Client: My target is an anti-anti-sigma factor from Streptomycetaceae: MPTPNADRPLRITTLTTPTPARVLHLAGEADYTSHHQLRMALAAALHDRPPLLVLDLSDLEFCDSTFLAELFRARSKAPGVPLVLATPGPQVRRLLDITGADQILTVTDSVPAAIEHHVMHIPEQHKHSTGDQLEP

The starting design is an antibody Fv: VH: QVKLVESGGGVVQPGRSLRLSCEASGFTFDVFEMHWVRQAPGKGLEWVAVISEFTGKKYYADSVKGRFTISRDNSKNTVFMQMDSLRAEDTAVYYCHRAPLVPELTPAYWGQGTLVTVSS VL: DIQMTQSPSTLSASVGDRVTITCRASQSVDDYLAWYQQKAGKAPKLLIYKASSLQSGVPSRFSGSGSETDFTLTISSLQPDDVATYYCQQNDYYPLTFGQGTKVEIK

A model of the two together, with the target as the first chain:
């Protein structure tokens, strides 16, 4: 079945969590037509400088370079607040990989993983990806 | 490294058409939006058009809207501009441009430009 | 459409002088403002992006400041290699728009 037409606007919802992390759920399409909406949502989410901002991308169907530009802008405006991208789809993962953005932004497979990654904060030194390296 | 090469410029009479091409190399073309920028002789820079990869959306300066069409062929790493109903004021060097995106990793690049002259 | 107004149109200064070029947007463009340098017969070269971020490989004598509607490009000590025309460009709203340019010359 073909996908719906281009009138699936970006929807951004703040998710309530039991942790101090701020979680925004993004759905629909993030492109030029919505980049000011995204900018305002990121600014609002960051203004009180939460210990962590997570973007849940599980329902984000499309994004383009204007999405990345807004992410890097938000990161530079709130230095010291980690920004983590959770559950990006194949298109978003490809953009991050090809542009090298995933060398700067942290990407995880789920929102719980994003929160756990922040709490651990030293994954490289205590590389207890233990399960997969020590489980032969 | 990154290279953008424009072609297709020339001398044409008003009302005629030209098609510009810009071949890209040295980067993964299909994930970047691509722009055209022009400069009339002795004048400043004017942004002309952009094409987004993922949404396929196109945006134009008002001066060319309805006459120019930007397009891309990702299999050939090429962006095009079909210029119809050309006018004398379209005389310019046309640059292909990739805007910066990820700090330090994806900087801006410009082609060398191709000259379009529209005269009677 | 957002109008970008540069001042001055032409600037003549001596080697070593501090040079300031201003750019005003007709409405807020946040910090989505770039500065380009163009030497005669050449394609433009990016100097500053996001109003104040220096592009890699650009000499540190160049700096940018400002936000919203009022922006400044500064050359702290003008060199002969800086003879060029400078353009600001907003990239917050389509259509993207350039200022009319500032030609910088050595006396």
């Amino acid at each position: 079945m073909p996908t719906p037409n281009a009138d699936r606007p970006l929807r951004i919802t703040t998710l309530t969590t039991p942790t101090p992390a701020r979680v925004l759920h993004l759905a629909g399409e993030a492109d030029y037509t919505s980049h000011h909406q995204l900018r305002m949502a990121l600014a609002a989410a960051l203004h009180d400088r939460p210990p962590l901002l997570v973007l849940d991308l599980s329902d984000l169907e499309f994004c383009d370079s204007t999405f990345l530009a807004e992410l890097f802008r938000a990161r530079s405006k709130a230095p010291g607040v980690p920004l983590v991208l959770a559950t990006p789809g194949p298109q978003v993962r490809r953009l991050l990989d090809i542009t090298g953005a995933d060398q700067i932004l942290t990407v995880t497979d789920s929102v719980p993983a994003a929160i756990e990654h922040h709490v651990m904060h030293i994954p490289e030194q205590h590389k207890h990806s233990t399960g997969d390296q020590l489980e032969p | 490294q990154v290279k953008l090469v424009e072609s297709g410029g020339g001398v044409v009479q008003p009302g005629r058409s030209l098609r510009l091409s810009c071949e890209a190399s040295g980067f993964t073309f299909d994930v970047f939006e691509m722009h055209w920028v022009r400069q009339a002789p002795g004048k400043g820079l004017e942004w002309v058009a952009v094409i987004s990869e993922f949404t396929g959306k196109k945006y134009y300066a008002d001066s060319v809207k309805g006459r120019f069409t930007i397009s891309r062929d990702n299999s050939k790493n090429t962006v095009f501009m079909q210029m119809d109903s050309l006018r004398a004021e379209d005389t310019a060097v046309y640059y292909c441009h990739r805007a910066p995106l990820v700090p330090e990793l994806t900087p801006a690049y410009w082609g060398q430009g191709t000259l379009v002259t529209v005269s009677s | 459409d957002i109008q970008m107004t540069q001042s001055p149109s032409t600037l003549s200064a001596s080697v070593g002088d501090r040079v300031t070029i201003t750019c005003r947007a007709s409405q807020s463009v946040d910090d989505y403002l770039a500065w380009y340098q163009q030497k005669a017969g050449k394609a433009p070269k990016l100097l500053i992006y996001k109003a104040s971020s220096l592009q890699s490989g650009v000499p540190s004598r160049f700096s940018g400041s400002g936000s919203e509607t009022d922006f400044t490009l500064t050359i702290s000590s003008l060199q002969p290699d800086d003879v060029a025309t400078y353009y600001c460009q907003q990239n917050d709203y389509y259509p993207l728009t350039f200022g009319q340019g500032t030609k910088v010359e050595i006396k």

How does it sit?

Consultant: All structures and binding effects here come from a prediction model, not from laboratory measurement. H: and L: mark the binder's heavy and light chains, each numbered sequentially; unprefixed residues are the target's.

CDR-H3 covers a hydrophobic patch including Leu68, Phe72 and Ala101. CDR-H1 rests on Ile98, and CDR-H2 reaches Tyr32 and Asp64. Light-chain aspartates pair with Arg39, Arg73 and Lys77.

Client: What happens with H:Asp30 to Trp, H:Tyr59 to Ile and L:Asp30 to Asn together?

Consultant: This mutant is a far poorer predicted binder than the parent sequence, meaning the best design so far. Originally, H:Asp30 pairs with Arg94, H:Tyr59 touches Tyr32, and L:Asp30 bridges Arg39 and Arg73. The mutant cannot be placed reliably. Removing those charges may matter, but no single mutation can be blamed.

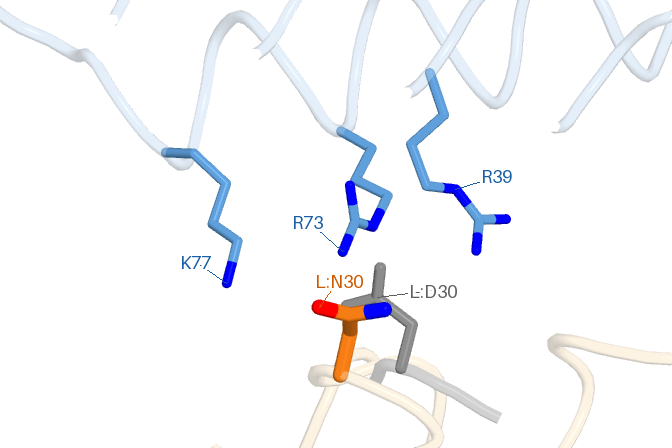
L:Asp30 to Asn near Arg39, Arg73 and Lys77, with the old side chain gray, the new one orange and target residues blue. The close-ups each come from a single predicted structure, whose polar contacts are dashed; the text counts only contacts that most of the models share.

Client: And H:Thr28 to Tyr, in CDR-H1?

Consultant: Predicted affinity is lower. Either side chain meets Ile98, but the nearby salt bridge from H:Asp30 to Arg94 disappears. The ring may disturb the loop without finding another partner.

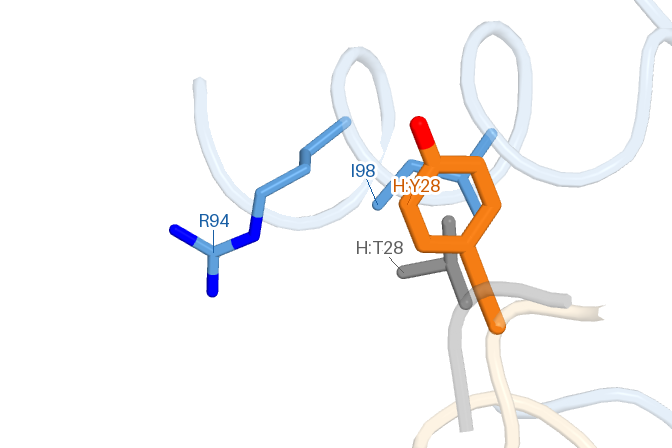
H:Thr28 to Tyr beside Arg94 and Ile98.

Client: What about L:Asp31 to Ser, in CDR-L1?

Consultant: It is predicted to be damaging. Aspartate pairs with Arg73 and Lys77, whereas neutral serine holds no lasting contact; H:Phe54 also leaves Asp64. This basic patch appears to favor a negative charge.

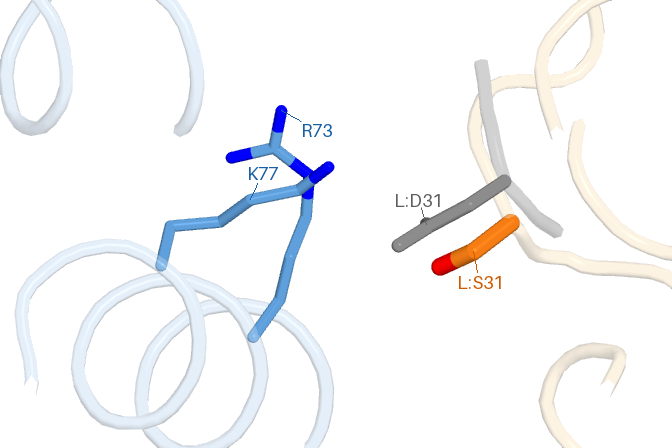
L:Asp31 to Ser with Arg73 and Lys77.

Client: How does H:Val102 to Pro fare, in CDR-H3?

Consultant: It is a better predicted binder and becomes the parent sequence. Valine touches Phe72, Thr99 and Ala101; proline lies against Leu68 and Phe72. H:Leu105 picks up Phe72 and Thr99, although H:Pro103 leaves Phe72, H:Phe54 leaves Asp64 and Leu95, and H:Glu33 approaches the like-charged Asp64. Proline restricts the backbone, perhaps shaping the loop to suit the hydrophobic patch.

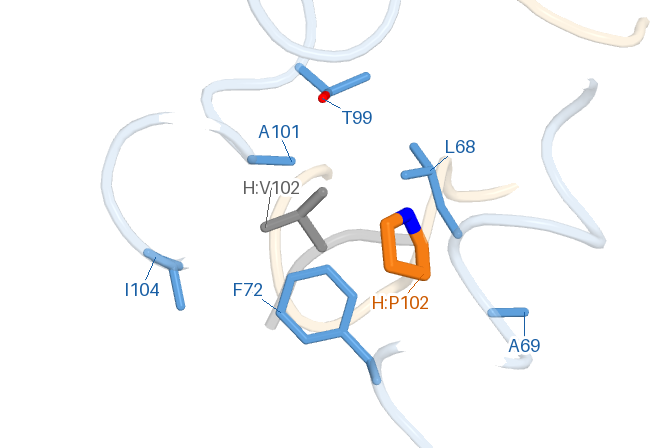
H:Val102 to Pro among Leu68, Phe72, Thr99 and Ala101.

Client: What of H:Val31 to Ile, H:Glu33 to Asn and H:Ser52 to Arg?

Consultant: Predicted affinity is higher, and all three enter the parent sequence. In CDR-H1, isoleucine keeps valine's contact with Ile98, while asparagine gives up a hydrogen bond to Ser65 but removes a negative charge near Asp64. In CDR-H2, serine only grazes Phe62 and Asp64; arginine forms a salt bridge with Asp64 and a hydrogen bond to Ser65.

The binder shifts, taking H:Phe54 off Gln91 and letting H:Glu53 bond to Ser65, though close to Asp64. Better charge matching is plausible, but the individual contributions are unresolved.

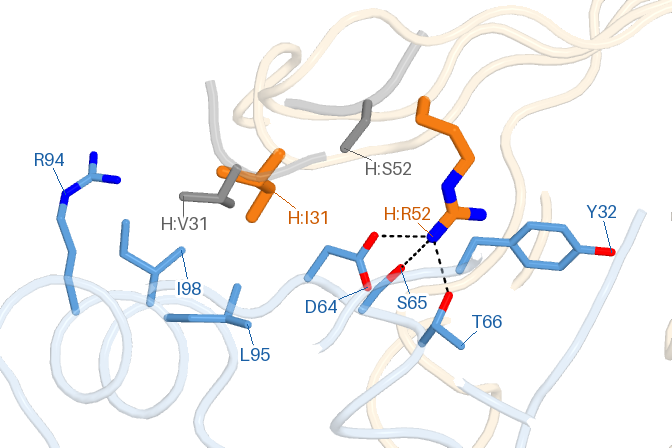
H:Val31 to Ile and H:Ser52 to Arg with Asp64, Ser65 and Ile98.

Client: And L:Tyr94 to Glu, in CDR-L3?

Consultant: Predicted affinity is much lower. Tyrosine lies against Tyr32 and makes a backbone hydrogen bond to it. Glutamate keeps the contact without the bond. The binder moves, breaking the links from H:Arg52 to Ser65 and L:Asp31 to Lys77, despite new heavy-chain contacts with Leu95 and Tyr32. The ring may help set the binding orientation.

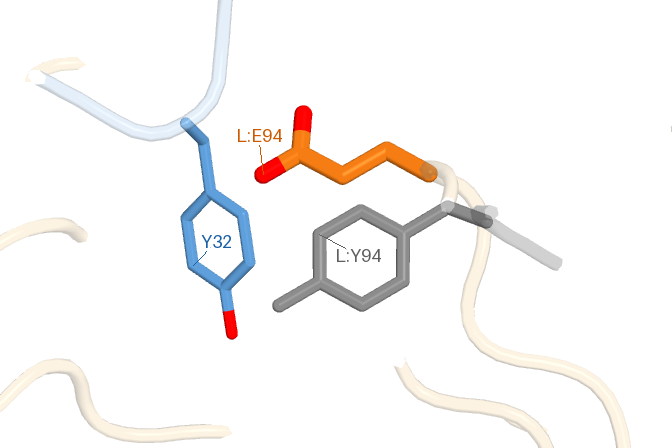
L:Tyr94 to Glu beside Tyr32.

Client: Suppose that loop takes L:Asn91 to Leu, L:Asp92 to Arg and L:Tyr94 to Trp?

Consultant: The combination is predicted to be severely damaging. In the parent sequence, L:Asn91 has no stable partner, L:Asp92 engages His35, His36 and Arg39, and L:Tyr94 holds Tyr32. No dependable arrangement emerges for the mutant, so repulsion between the new arginine and Arg39 is only one possible cause.

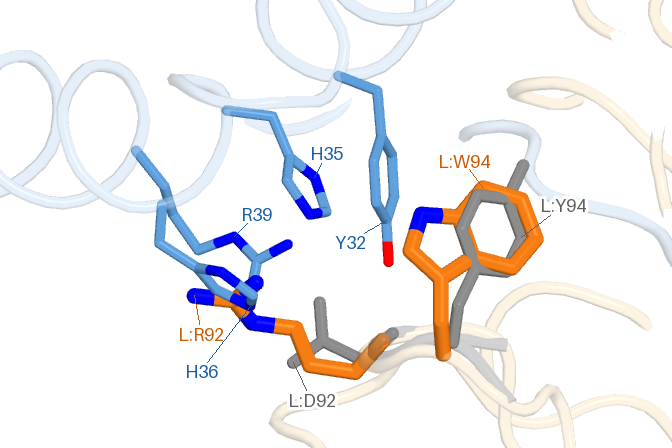
L:Asp92 to Arg and L:Tyr94 to Trp, overlaid on the earlier design's pose, with Tyr32, His35, His36 and Arg39.

Client: What about H:Ile31 to Tyr, H:Ala108 to Gly and L:Tyr32 to Asn?

Consultant: That mutant is a poorer predicted binder. H:Tyr31 adds Arg94 and Leu95 to the Ile98 contact, and neither H:Ala108 nor its replacement engages the target. L:Tyr32 rests against Arg39 and Arg73 and hydrogen-bonds to Glu70; asparagine offers just a bond to Arg73. Losing that ring could outweigh the gains, though the mutations are not separated here.

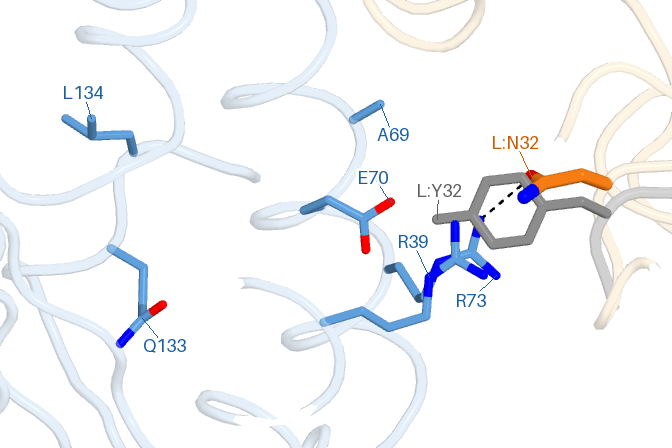
L:Tyr32 to Asn with Arg39, Glu70 and Arg73.

Client: And L:Ser53 to Asn, in CDR-L2?

Consultant: It is predicted to be tolerated, with essentially no change. Neither side chain contacts the target consistently, and the parent sequence keeps serine.

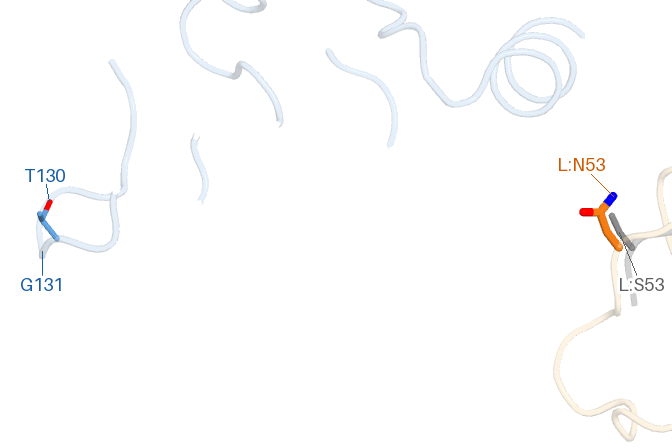
L:Ser53 to Asn with Thr130 and Gly131.

Client: What does H:Pro103 to Val do, in CDR-H3?

Consultant: It lowers predicted affinity. Proline has no persistent contact here, while valine reaches Leu68, Phe72, Thr99 and Ala101. The contacts do not explain the decline; proline may be supporting the loop's shape.

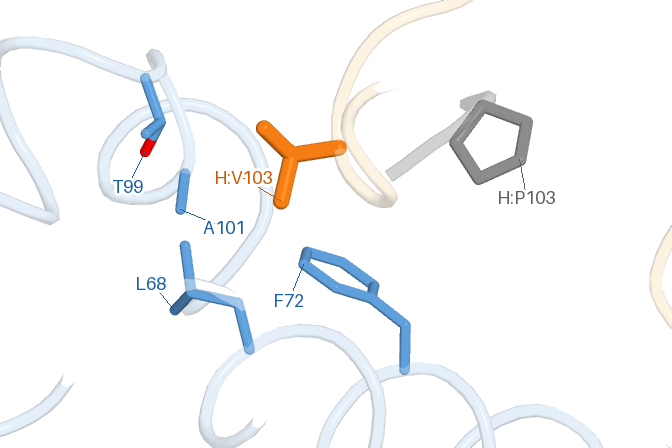
H:Pro103 to Val with Leu68, Phe72, Thr99 and Ala101, the old binder overlaid on the new pose.

Client: How about L:Ser53 to Ala?

Consultant: Predicted affinity is about the same, so serine stays. Alanine likewise finds no regular partner. The salt bridge from L:Asp30 to Arg73 disappears without evident cost.

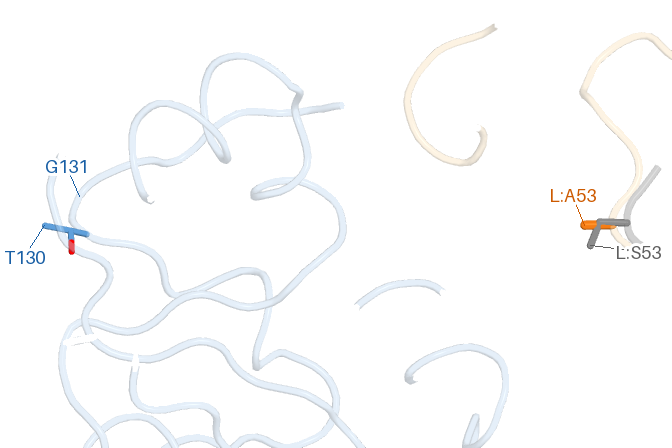
L:Ser53 to Ala with Thr130 and Gly131.

Client: And L:Leu96 to Trp, in CDR-L3?

Consultant: This is predicted to be tolerated, without benefit, and is not kept. Neither residue settles against the target. Elsewhere, L:Asp92 gains a hydrogen bond to His35 and H:Arg52 loses its bond to Ser65.

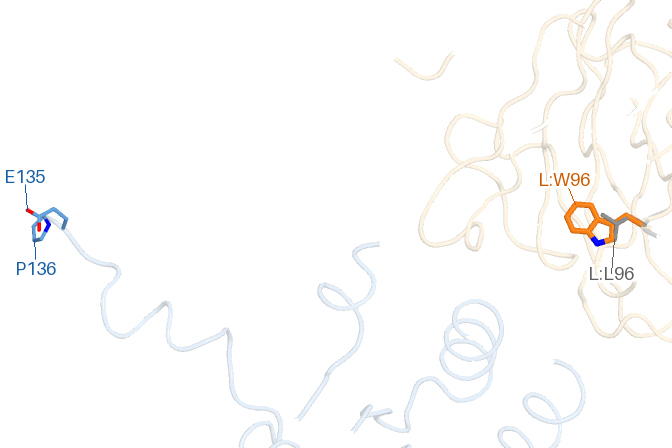
L:Leu96 to Trp with Glu135 and Pro136.

Client: What happens with H:Pro103 to Tyr?

Consultant: It is a poorer predicted binder. Tyrosine reaches Phe72, which proline does not. As with valine, added contact accompanies a loss, suggesting that proline's backbone constraint matters more.

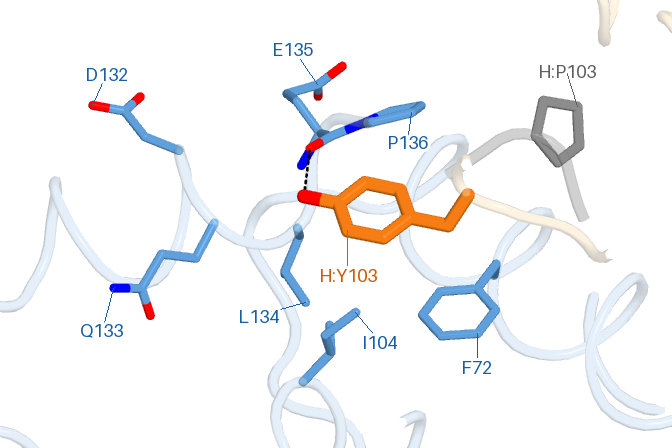
H:Pro103 to Tyr with Phe72 and Ile104.

Client: And H:Ala108 to Gly alone, in CDR-H3?

Consultant: It is predicted to be advantageous and joins the parent sequence. Neither residue has a steady partner on the target. H:Arg52 gains Tyr32 but loses its Ser65 bond, and L:Asp30 releases Arg73. These changes offer no clear explanation; glycine's flexibility may help the loop settle. The earlier triple mutant containing it therefore probably suffers from one or both of its other mutations.

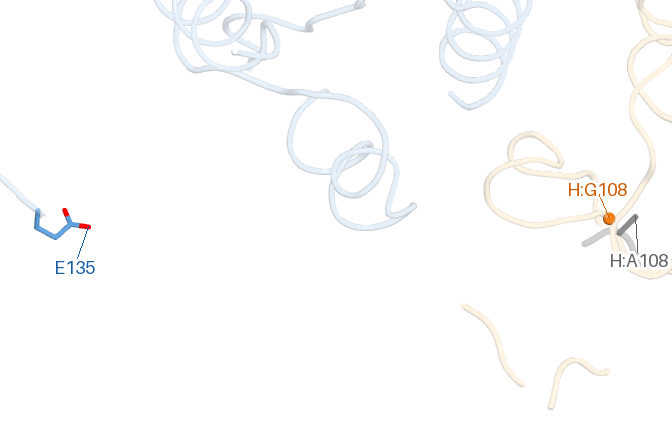
H:Ala108 to Gly with Glu135.

Client: What about H:Leu101 to Ser, in the same loop?

Consultant: Predicted affinity is lower, so leucine stays. It sits against Thr99, whereas serine merely brushes Ser65. A small polar side chain probably leaves this surface poorly covered.

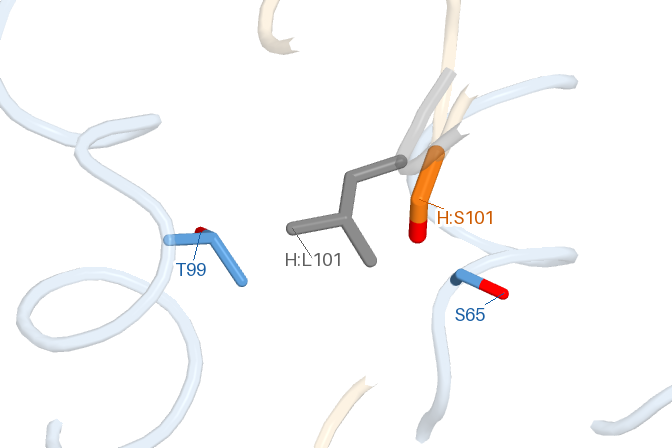
H:Leu101 to Ser with Ser65 and Thr99.

Client: Which design is best overall?

Consultant: It carries H:Val31 to Ile, H:Glu33 to Asn, H:Ser52 to Arg, H:Val102 to Pro and H:Ala108 to Gly: VH: QVKLVESGGGVVQPGRSLRLSCEASGFTFDIFNMHWVRQAPGKGLEWVAVIREFTGKKYYADSVKGRFTISRDNSKNTVFMQMDSLRAEDTAVYYCHRAPLPPELTPGYWGQGTLVTVSS VL: DIQMTQSPSTLSASVGDRVTITCRASQSVDDYLAWYQQKAGKAPKLLIYKASSLQSGVPSRFSGSGSETDFTLTISSLQPDDVATYYCQQNDYYPLTFGQGTKVEIK

It is a far better predicted binder than the starting design, with a confidently modelled interface.

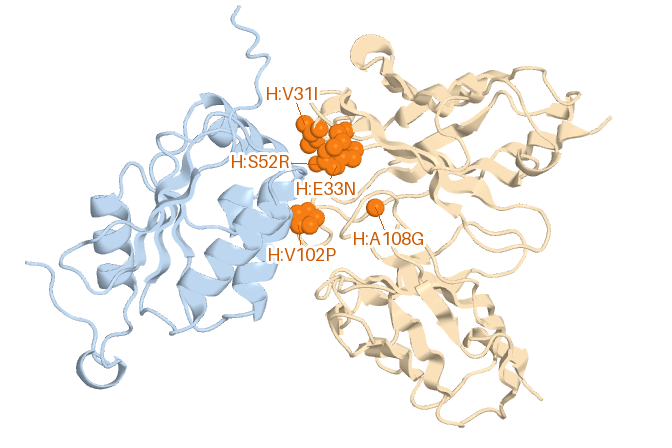
The final complex, with the target pale blue, the binder pale orange and side chains that differ from the start as orange spheres.

Client: What does this target want from a binder?

Consultant: The predictions favor a nonpolar CDR-H3 surface, formed by H:Leu101, H:Pro102 and H:Leu105, over Leu68, Phe72, Thr99 and Ala101. H:Pro103 and H:Gly108 seem to help through loop shape. Around Asp64 and Ser65, they favor positive H:Arg52 and neutral H:Asn33, supported only as a set with H:Ile31 on Ile98.

On the light chain, they favor acidic L:Asp31 facing Arg73 and Lys77, and aromatic L:Tyr94 against Tyr32. Keeping L:Asp30, L:Asp92 and L:Tyr32 around Arg39 also looks prudent, though that evidence comes from combined mutations.

They disfavor removing those acids and rings, putting serine in place of H:Leu101 or tyrosine in place of H:Thr28, and trading H:Pro103 for a side chain that simply touches more of the target.